# Side-chain changes in a minibinder for a gamma-glutamylcyclotransferase AIG2-like protein

The target is a gamma-glutamylcyclotransferase AIG2-like domain-containing protein from Planctomycetia, or possibly one domain of it.

Target sequence: MQMTSFHLYLYGVGKGPLVASFETVESRLKQLDTLYFEPDGSFVLSREMGREQVFGMLYDAAGQLQYCDLQGNCGFKTWEIVRTAILGDDIAEHEVLLLPAQELQDLQSFENCLKKSKGDVG

Starting binder: DWLRDFAYAIARIFRLAGASEEAIEAVEQLAEEGPPAEEAFDEILREAEEQFGSIEEFREVGAERVKDDPDPRELKRALMLLMAEAKRRQ

All structures and outcomes here are computed, so each verdict reflects a predicted interface and not a measured affinity.

## Round 1: Lys87→Ala

The binder's Lys87, on helix 5, hydrogen-bonds to the backbone of target Lys30, Leu32 and Leu35 and rests against Asp33. With alanine in its place, the modelled interaction gets weaker, and the starting design remains the baseline.

Ala87 makes no lasting contact with the target. Lysine's long chain can bring an ammonium group to several backbone oxygens at once, and losing this anchor probably explains the decline.

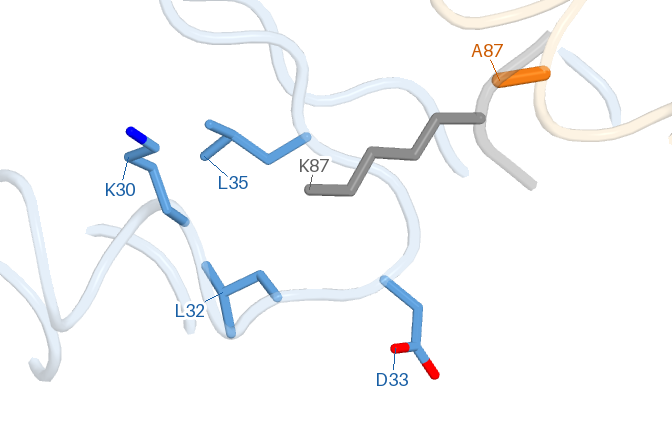
Lys87→Ala, with the old side chain in gray, the new one in orange, and target Lys30, Leu32, Asp33 and Leu35 in blue. Only one of the repeated predictions is pictured each time, with dashes for its possible hydrogen bonds; the description keeps to bonds found in a majority of the models.

## Round 2: Met80→Tyr

Met80, also on binder helix 5, lies across the target's strand residues Tyr36, Glu38, Ser42, Phe43 and Val44. Predicted affinity decreases sharply with tyrosine, and the change is discarded.

Tyr80 keeps three of these partners but loses Ser42 and Phe43. Binder Lys76 also loses its salt bridge to target Glu38, although binder Arg73 gains one to target Asp69. A flexible methionine can apparently follow this surface more closely than a rigid ring can.

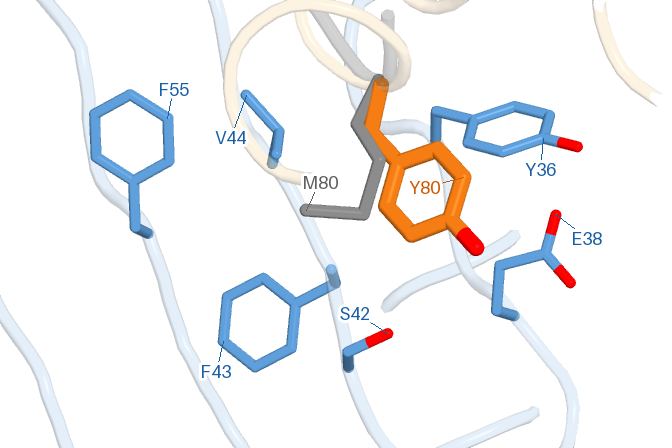
Met80→Tyr among target Tyr36, Glu38, Ser42, Phe43, Val44 and Phe55.

## Round 3: Met83→Leu

One helical turn along, the binder's Met83 leans on target Tyr36. The leucine variant ranks lower, so methionine stays.

Leu83 still touches Tyr36, but the salt bridge from binder Lys76 to target Glu38 disappears. Methionine's polarizable sulfur pairs well with aromatic rings, and a shorter, branched side chain may seat the helix differently.

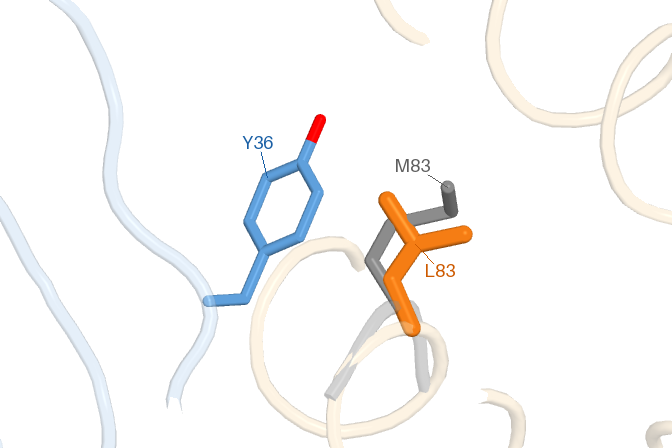
Met83→Leu beside target Tyr36.

## Round 4: Leu81→Lys

Leu81 of binder helix 5 sits against Gln53 on a target strand. Substituting lysine is computed to be strongly unfavorable, and the baseline stands.

The variant has no reliably predicted binding mode, so its contacts cannot be read. One plausible cause is that a charge is costly to shield from water in a space that leucine fills with hydrocarbon.

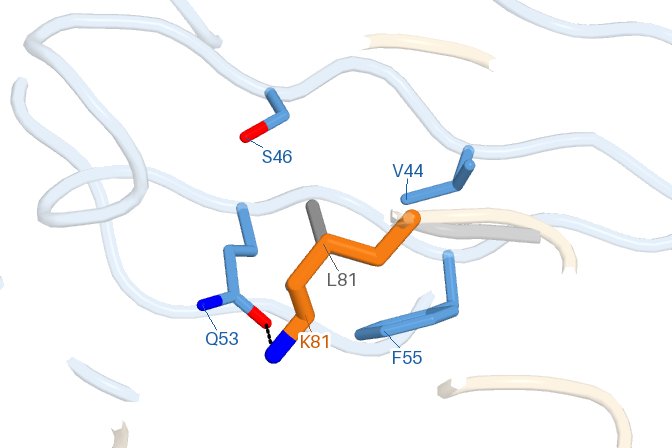
Leu81→Lys with target Val44, Ser46, Gln53 and Phe55.

## Round 5: Arg77→Lys

On helix 5, the binder's Arg77 lies against target Phe55 and hydrogen-bonds to Gln71. With lysine, predicted affinity decreases, and arginine is retained.

Lys77 makes both contacts too, so the contacts alone do not explain the result. Arginine's flat guanidinium group may suit an aromatic neighbor better than lysine's compact tip does.

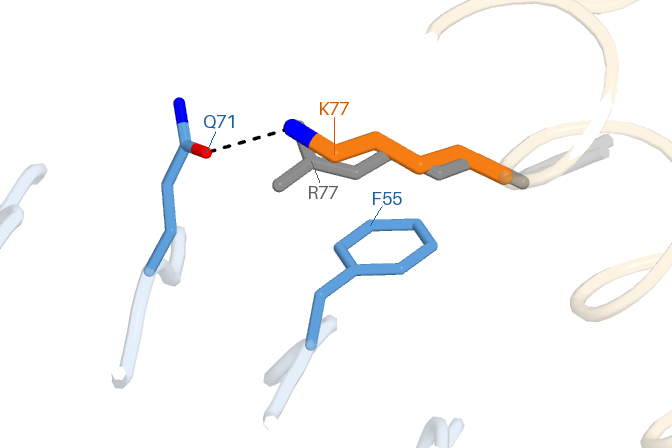
Arg77→Lys next to target Phe55 and Gln71.

## Round 6: Ala84→Glu

Ala84 of binder helix 5 only grazes target Thr34, Tyr36, Val44 and Ser46. The modelled interaction gets much weaker with glutamate, which is not carried forward.

Glu84 presses against target Thr34, Leu35 and Tyr36, while other links break: binder Lys76 to target Glu38, binder Glu85 to target Ser46, and binder Arg88 to target Thr34. Alanine's light contact probably marks a close approach of the helix, with little room for a larger, charged group.

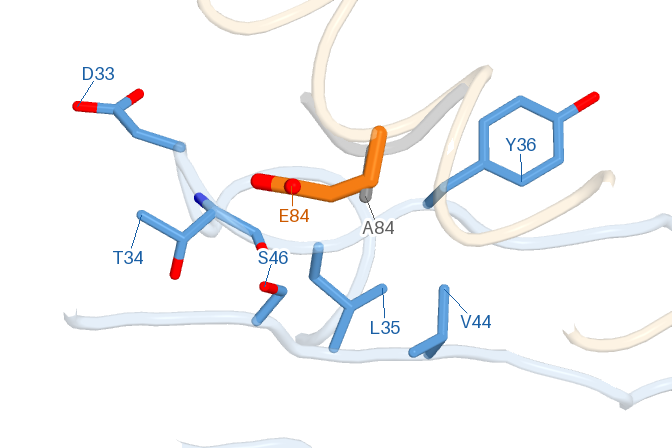
Ala84→Glu amid target Asp33, Thr34, Leu35, Tyr36, Val44 and Ser46.

## Round 7: Ala37→Arg

On binder helix 3, Ala37 brushes Met49 in a target loop. The arginine variant ranks lower, leaving the baseline as it is.

Arg37 hydrogen-bonds to the backbone of target Met49 and touches both Met49 and Arg51. It also brings its positive charge close to that of Arg51, and this repulsion may outweigh the added contacts.

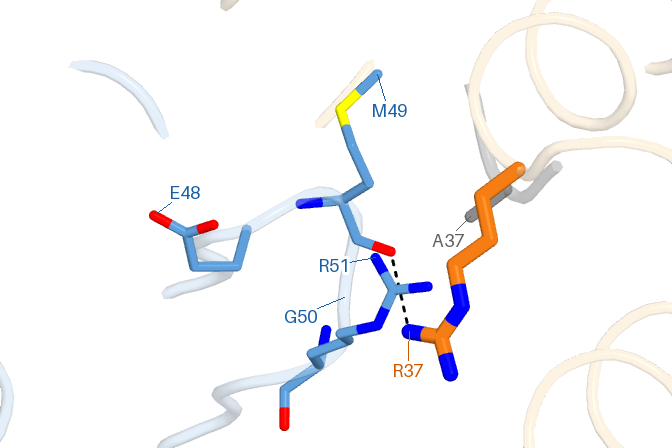
Ala37→Arg near target Glu48, Met49, Gly50 and Arg51.

## Round 8: Arg88→Ala

Near the end of helix 5, the binder's Arg88 touches the target's loop residues Thr34 and Met49. Predicted affinity increases with alanine, and this variant becomes the baseline.

Ala88 keeps the contact with Thr34 and gives up Met49, which now meets Phe41 of binder helix 3. The arginine had no salt bridge or hydrogen bond to the target, so removing it may cost little while letting the methionine settle against a nonpolar partner.

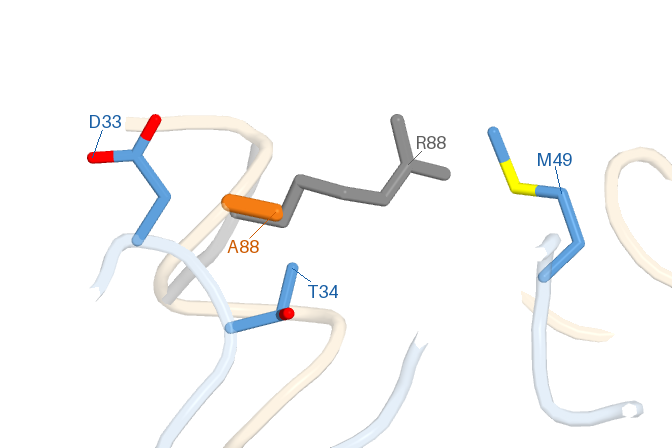
Arg88→Ala with target Asp33, Thr34 and Met49.

## Round 9: Phe41→Val, Arg77→Tyr and Met83→Gly

In the baseline, binder Phe41 covers target Met49 and Gly50, binder Arg77 engages target Phe55 and Gln71, and binder Met83 meets target Tyr36. Together the three changes rank far lower, and none is kept.

No dependable pose emerges. Valine and glycine remove packing surface, glycine tends to loosen helices, and tyrosine lacks arginine's charge, but their effects cannot be separated.

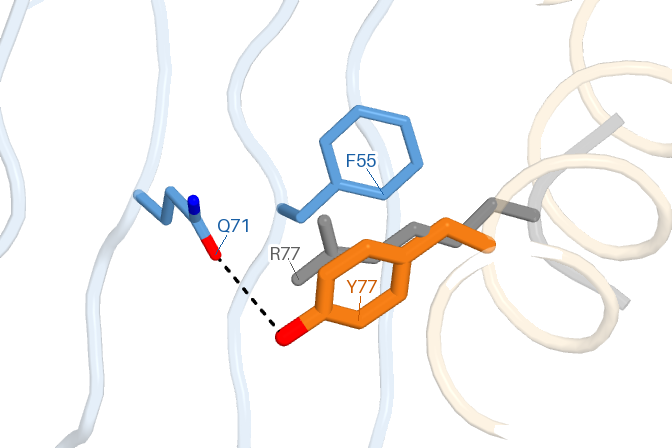
Arg77→Tyr beside target Phe55 and Gln71.

## Round 10: Glu85→Gln

Glu85, on binder helix 5, both hydrogen-bonds to target Ser46 and packs against it. The change to glutamine is computed to be unfavorable, so glutamate remains.

Gln85 preserves the hydrogen bond but not the packing. Binder Trp2 also loses contact with target Met49 and Arg51, and binder Ala37 with Met49. A carboxylate generally accepts stronger hydrogen bonds than an amide, which may help steady this part of the interface.

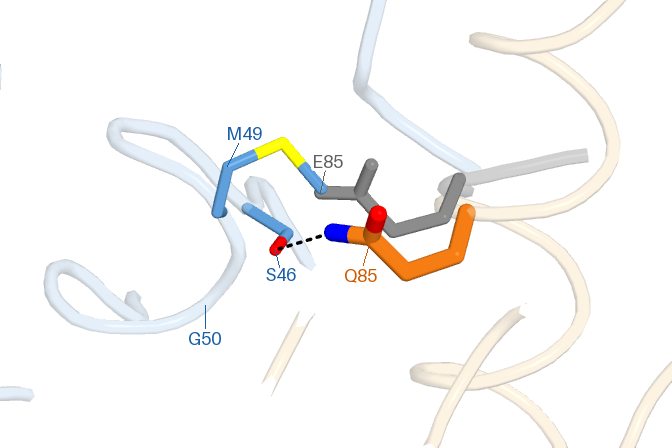
Glu85→Gln with target Ser46, Met49 and Gly50.

## Round 11: Lys76→Asn, Glu85→Ala and Arg89→Lys

Along binder helix 5, Lys76 forms salt bridges with target Glu38 and Asp40, Glu85 bonds to target Ser46, and Arg89 just reaches target Met49. With all three replaced, predicted affinity decreases steeply, and the baseline holds.

None of the new side chains keeps a steady hold on the target, and binder Phe41 parts from target Met49 and Gly50. Added packing by binder Leu81 on target Val44 and Phe55 does not compensate. The lost polar links are a likely cause, though no single change can be blamed.

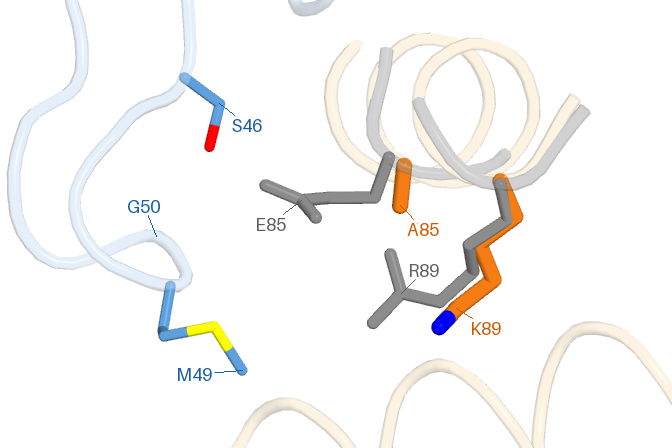
Glu85→Ala and Arg89→Lys near target Ser46, Met49 and Gly50.

## Round 12: Arg77→Met

The binder's Arg77, still paired with target Phe55 and Gln71, becomes methionine. The modelled interaction gets much weaker, and the change is dropped.

Met77 stays against Phe55 but loses the hydrogen bond to Gln71, while binder Trp2 and Phe41 lose touch with target Met49. Since lysine kept that bond and cost less, this position seems to need a charged hydrogen-bond donor as well as packing, with arginine supplying the combination best.

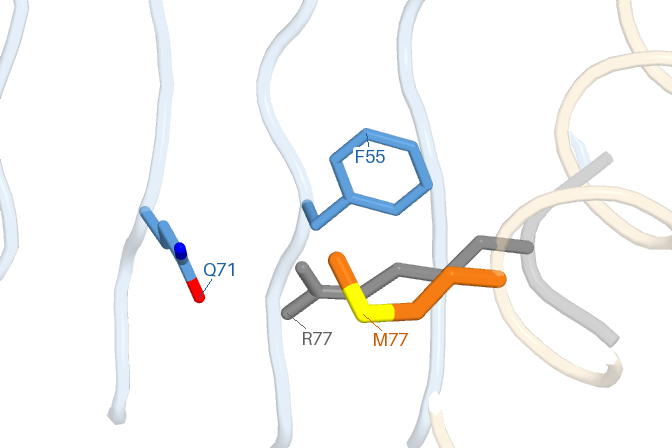
Arg77→Met alongside target Phe55 and Gln71.

## Round 13: Asp5→Ser, Glu60→Lys and Lys76→Arg

Binder Asp5 on helix 1 and Glu60 on helix 4 have no persistent target contacts, whereas binder Lys76 bridges target Glu38 and Asp40. The combination ranks higher, and all three changes enter the baseline.

Arg76 keeps both salt bridges and adds a hydrogen bond to target Ser42, as its broad guanidinium group allows. Ser5 and Lys60 remain out of steady contact. The extra bond is an attractive explanation, but the other two changes make the binder more positive and could also contribute.

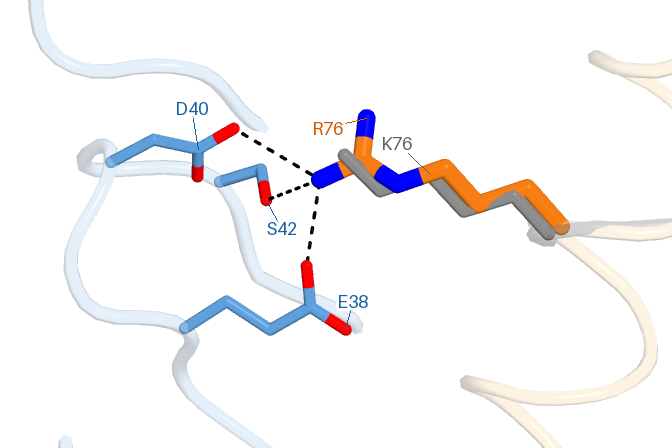
Lys76→Arg with target Glu38, Asp40 and Ser42.

## Round 14: Met80→Phe, Leu81→Val and Glu85→Lys

Binder Met80 spans the target's strands around Tyr36 and Val44, binder Leu81 now touches target Ser46 and Gln53, and binder Glu85 bonds to Ser46. The set is computed to be highly unfavorable and is discarded.

The complex cannot be modelled with confidence. A rigid ring at 80, a shorter side chain at 81 and a reversed charge at 85 could each contribute, and all three positions have already been sensitive to single changes.

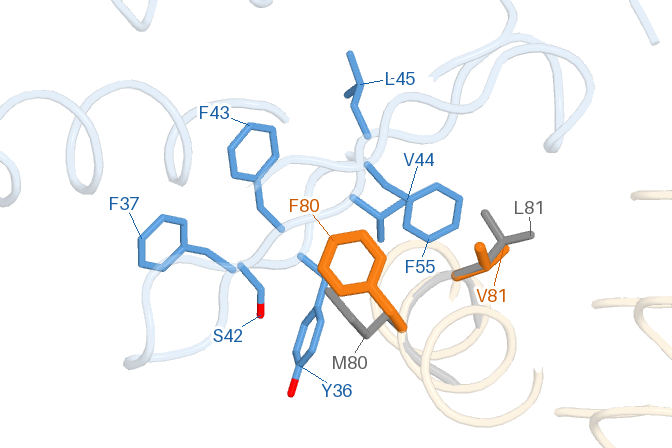
Met80→Phe and Leu81→Val, laid onto the earlier design's pose, with target Tyr36, Phe37, Ser42, Phe43, Val44, Leu45 and Phe55.

## Round 15: Arg76→Asn, Ala84→Trp and Lys87→Tyr

Binder Arg76 holds target Glu38, Asp40 and Ser42, binder Ala84 skims the target around Thr34 and Tyr36, and binder Lys87 bonds to the target backbone at Lys30, Leu32 and Leu35. Predicted affinity decreases greatly, so the baseline is unchanged.

The variant's placement is too uncertain to interpret. It removes two charged anchors and puts the largest side chain into a seemingly tight space, any of which might disrupt the fit.

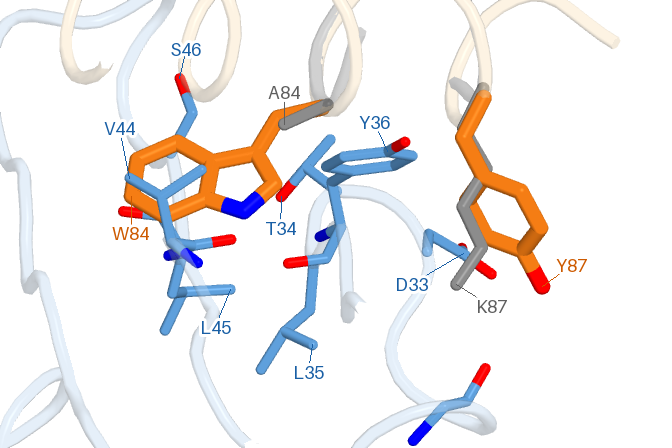
Ala84→Trp and Lys87→Tyr, laid onto the earlier design's pose, with target Lys30, Asp33, Thr34, Leu35, Tyr36, Val44 and Ser46.

## Round 16: Glu38→Pro, Arg77→Lys and Lys87→His

The binder's own Glu38, on helix 3, touches target Met49. Binder Arg77 meets target Phe55 and Gln71, and binder Lys87 grips the target backbone beside Asp33. This variant ranks far lower and is not adopted.

Pro38 and Lys77 keep their predecessors' contacts, but His87 exchanges the backbone hydrogen bonds for packing on target Tyr36. Binder Ala37 and Phe41 also leave target Met49, perhaps because proline distorts their helix. Lys77 was unfavorable alone, and the shares of the other two changes are unknown.

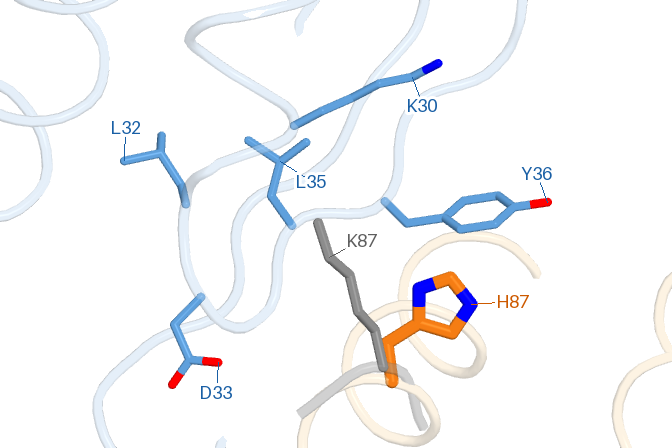
Lys87→His with target Lys30, Leu32, Asp33, Leu35 and Tyr36.

## The final design and what the target favors

The best design is the baseline from round 13, carrying Asp5→Ser, Glu60→Lys, Lys76→Arg and Arg88→Ala. It ranks far higher than the start, and its interface is confidently predicted.

Final binder: DWLRSFAYAIARIFRLAGASEEAIEAVEQLAEEGPPAEEAFDEILREAEEQFGSIEEFRKVGAERVKDDPDPRELRRALMLLMAEAKARQ

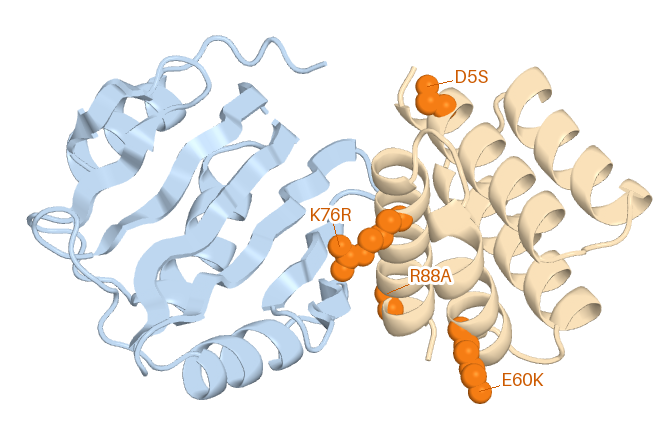
The final complex, with the target in pale blue, the binder in pale orange and the side chains that differ from the start as orange spheres.

The predictions favor an interface carried by binder helix 5. At its center they prefer flexible methionines at 80 and 83 against the target's strands around Tyr36, leucine at 81 against target Gln53, and a small alanine at 84. Polar anchors surround this core: binder Arg77 on target Phe55 and Gln71, binder Glu85 on target Ser46, and binder Lys87 on the target backbone at Lys30, Leu32 and Leu35. Position 76 appears to need a positive side chain for target Glu38 and Asp40, with arginine also reaching Ser42, although it was never changed alone.

At the target's Met49 loop, the models favor alanine at binder positions 37 and 88, with binder Trp2 and Phe41 providing the packing. They disfavor a rigid ring at 80, a charged side chain at 81 or 84, a positive charge close to target Arg51, and the removal of the polar anchors, even where a replacement makes new contacts of its own.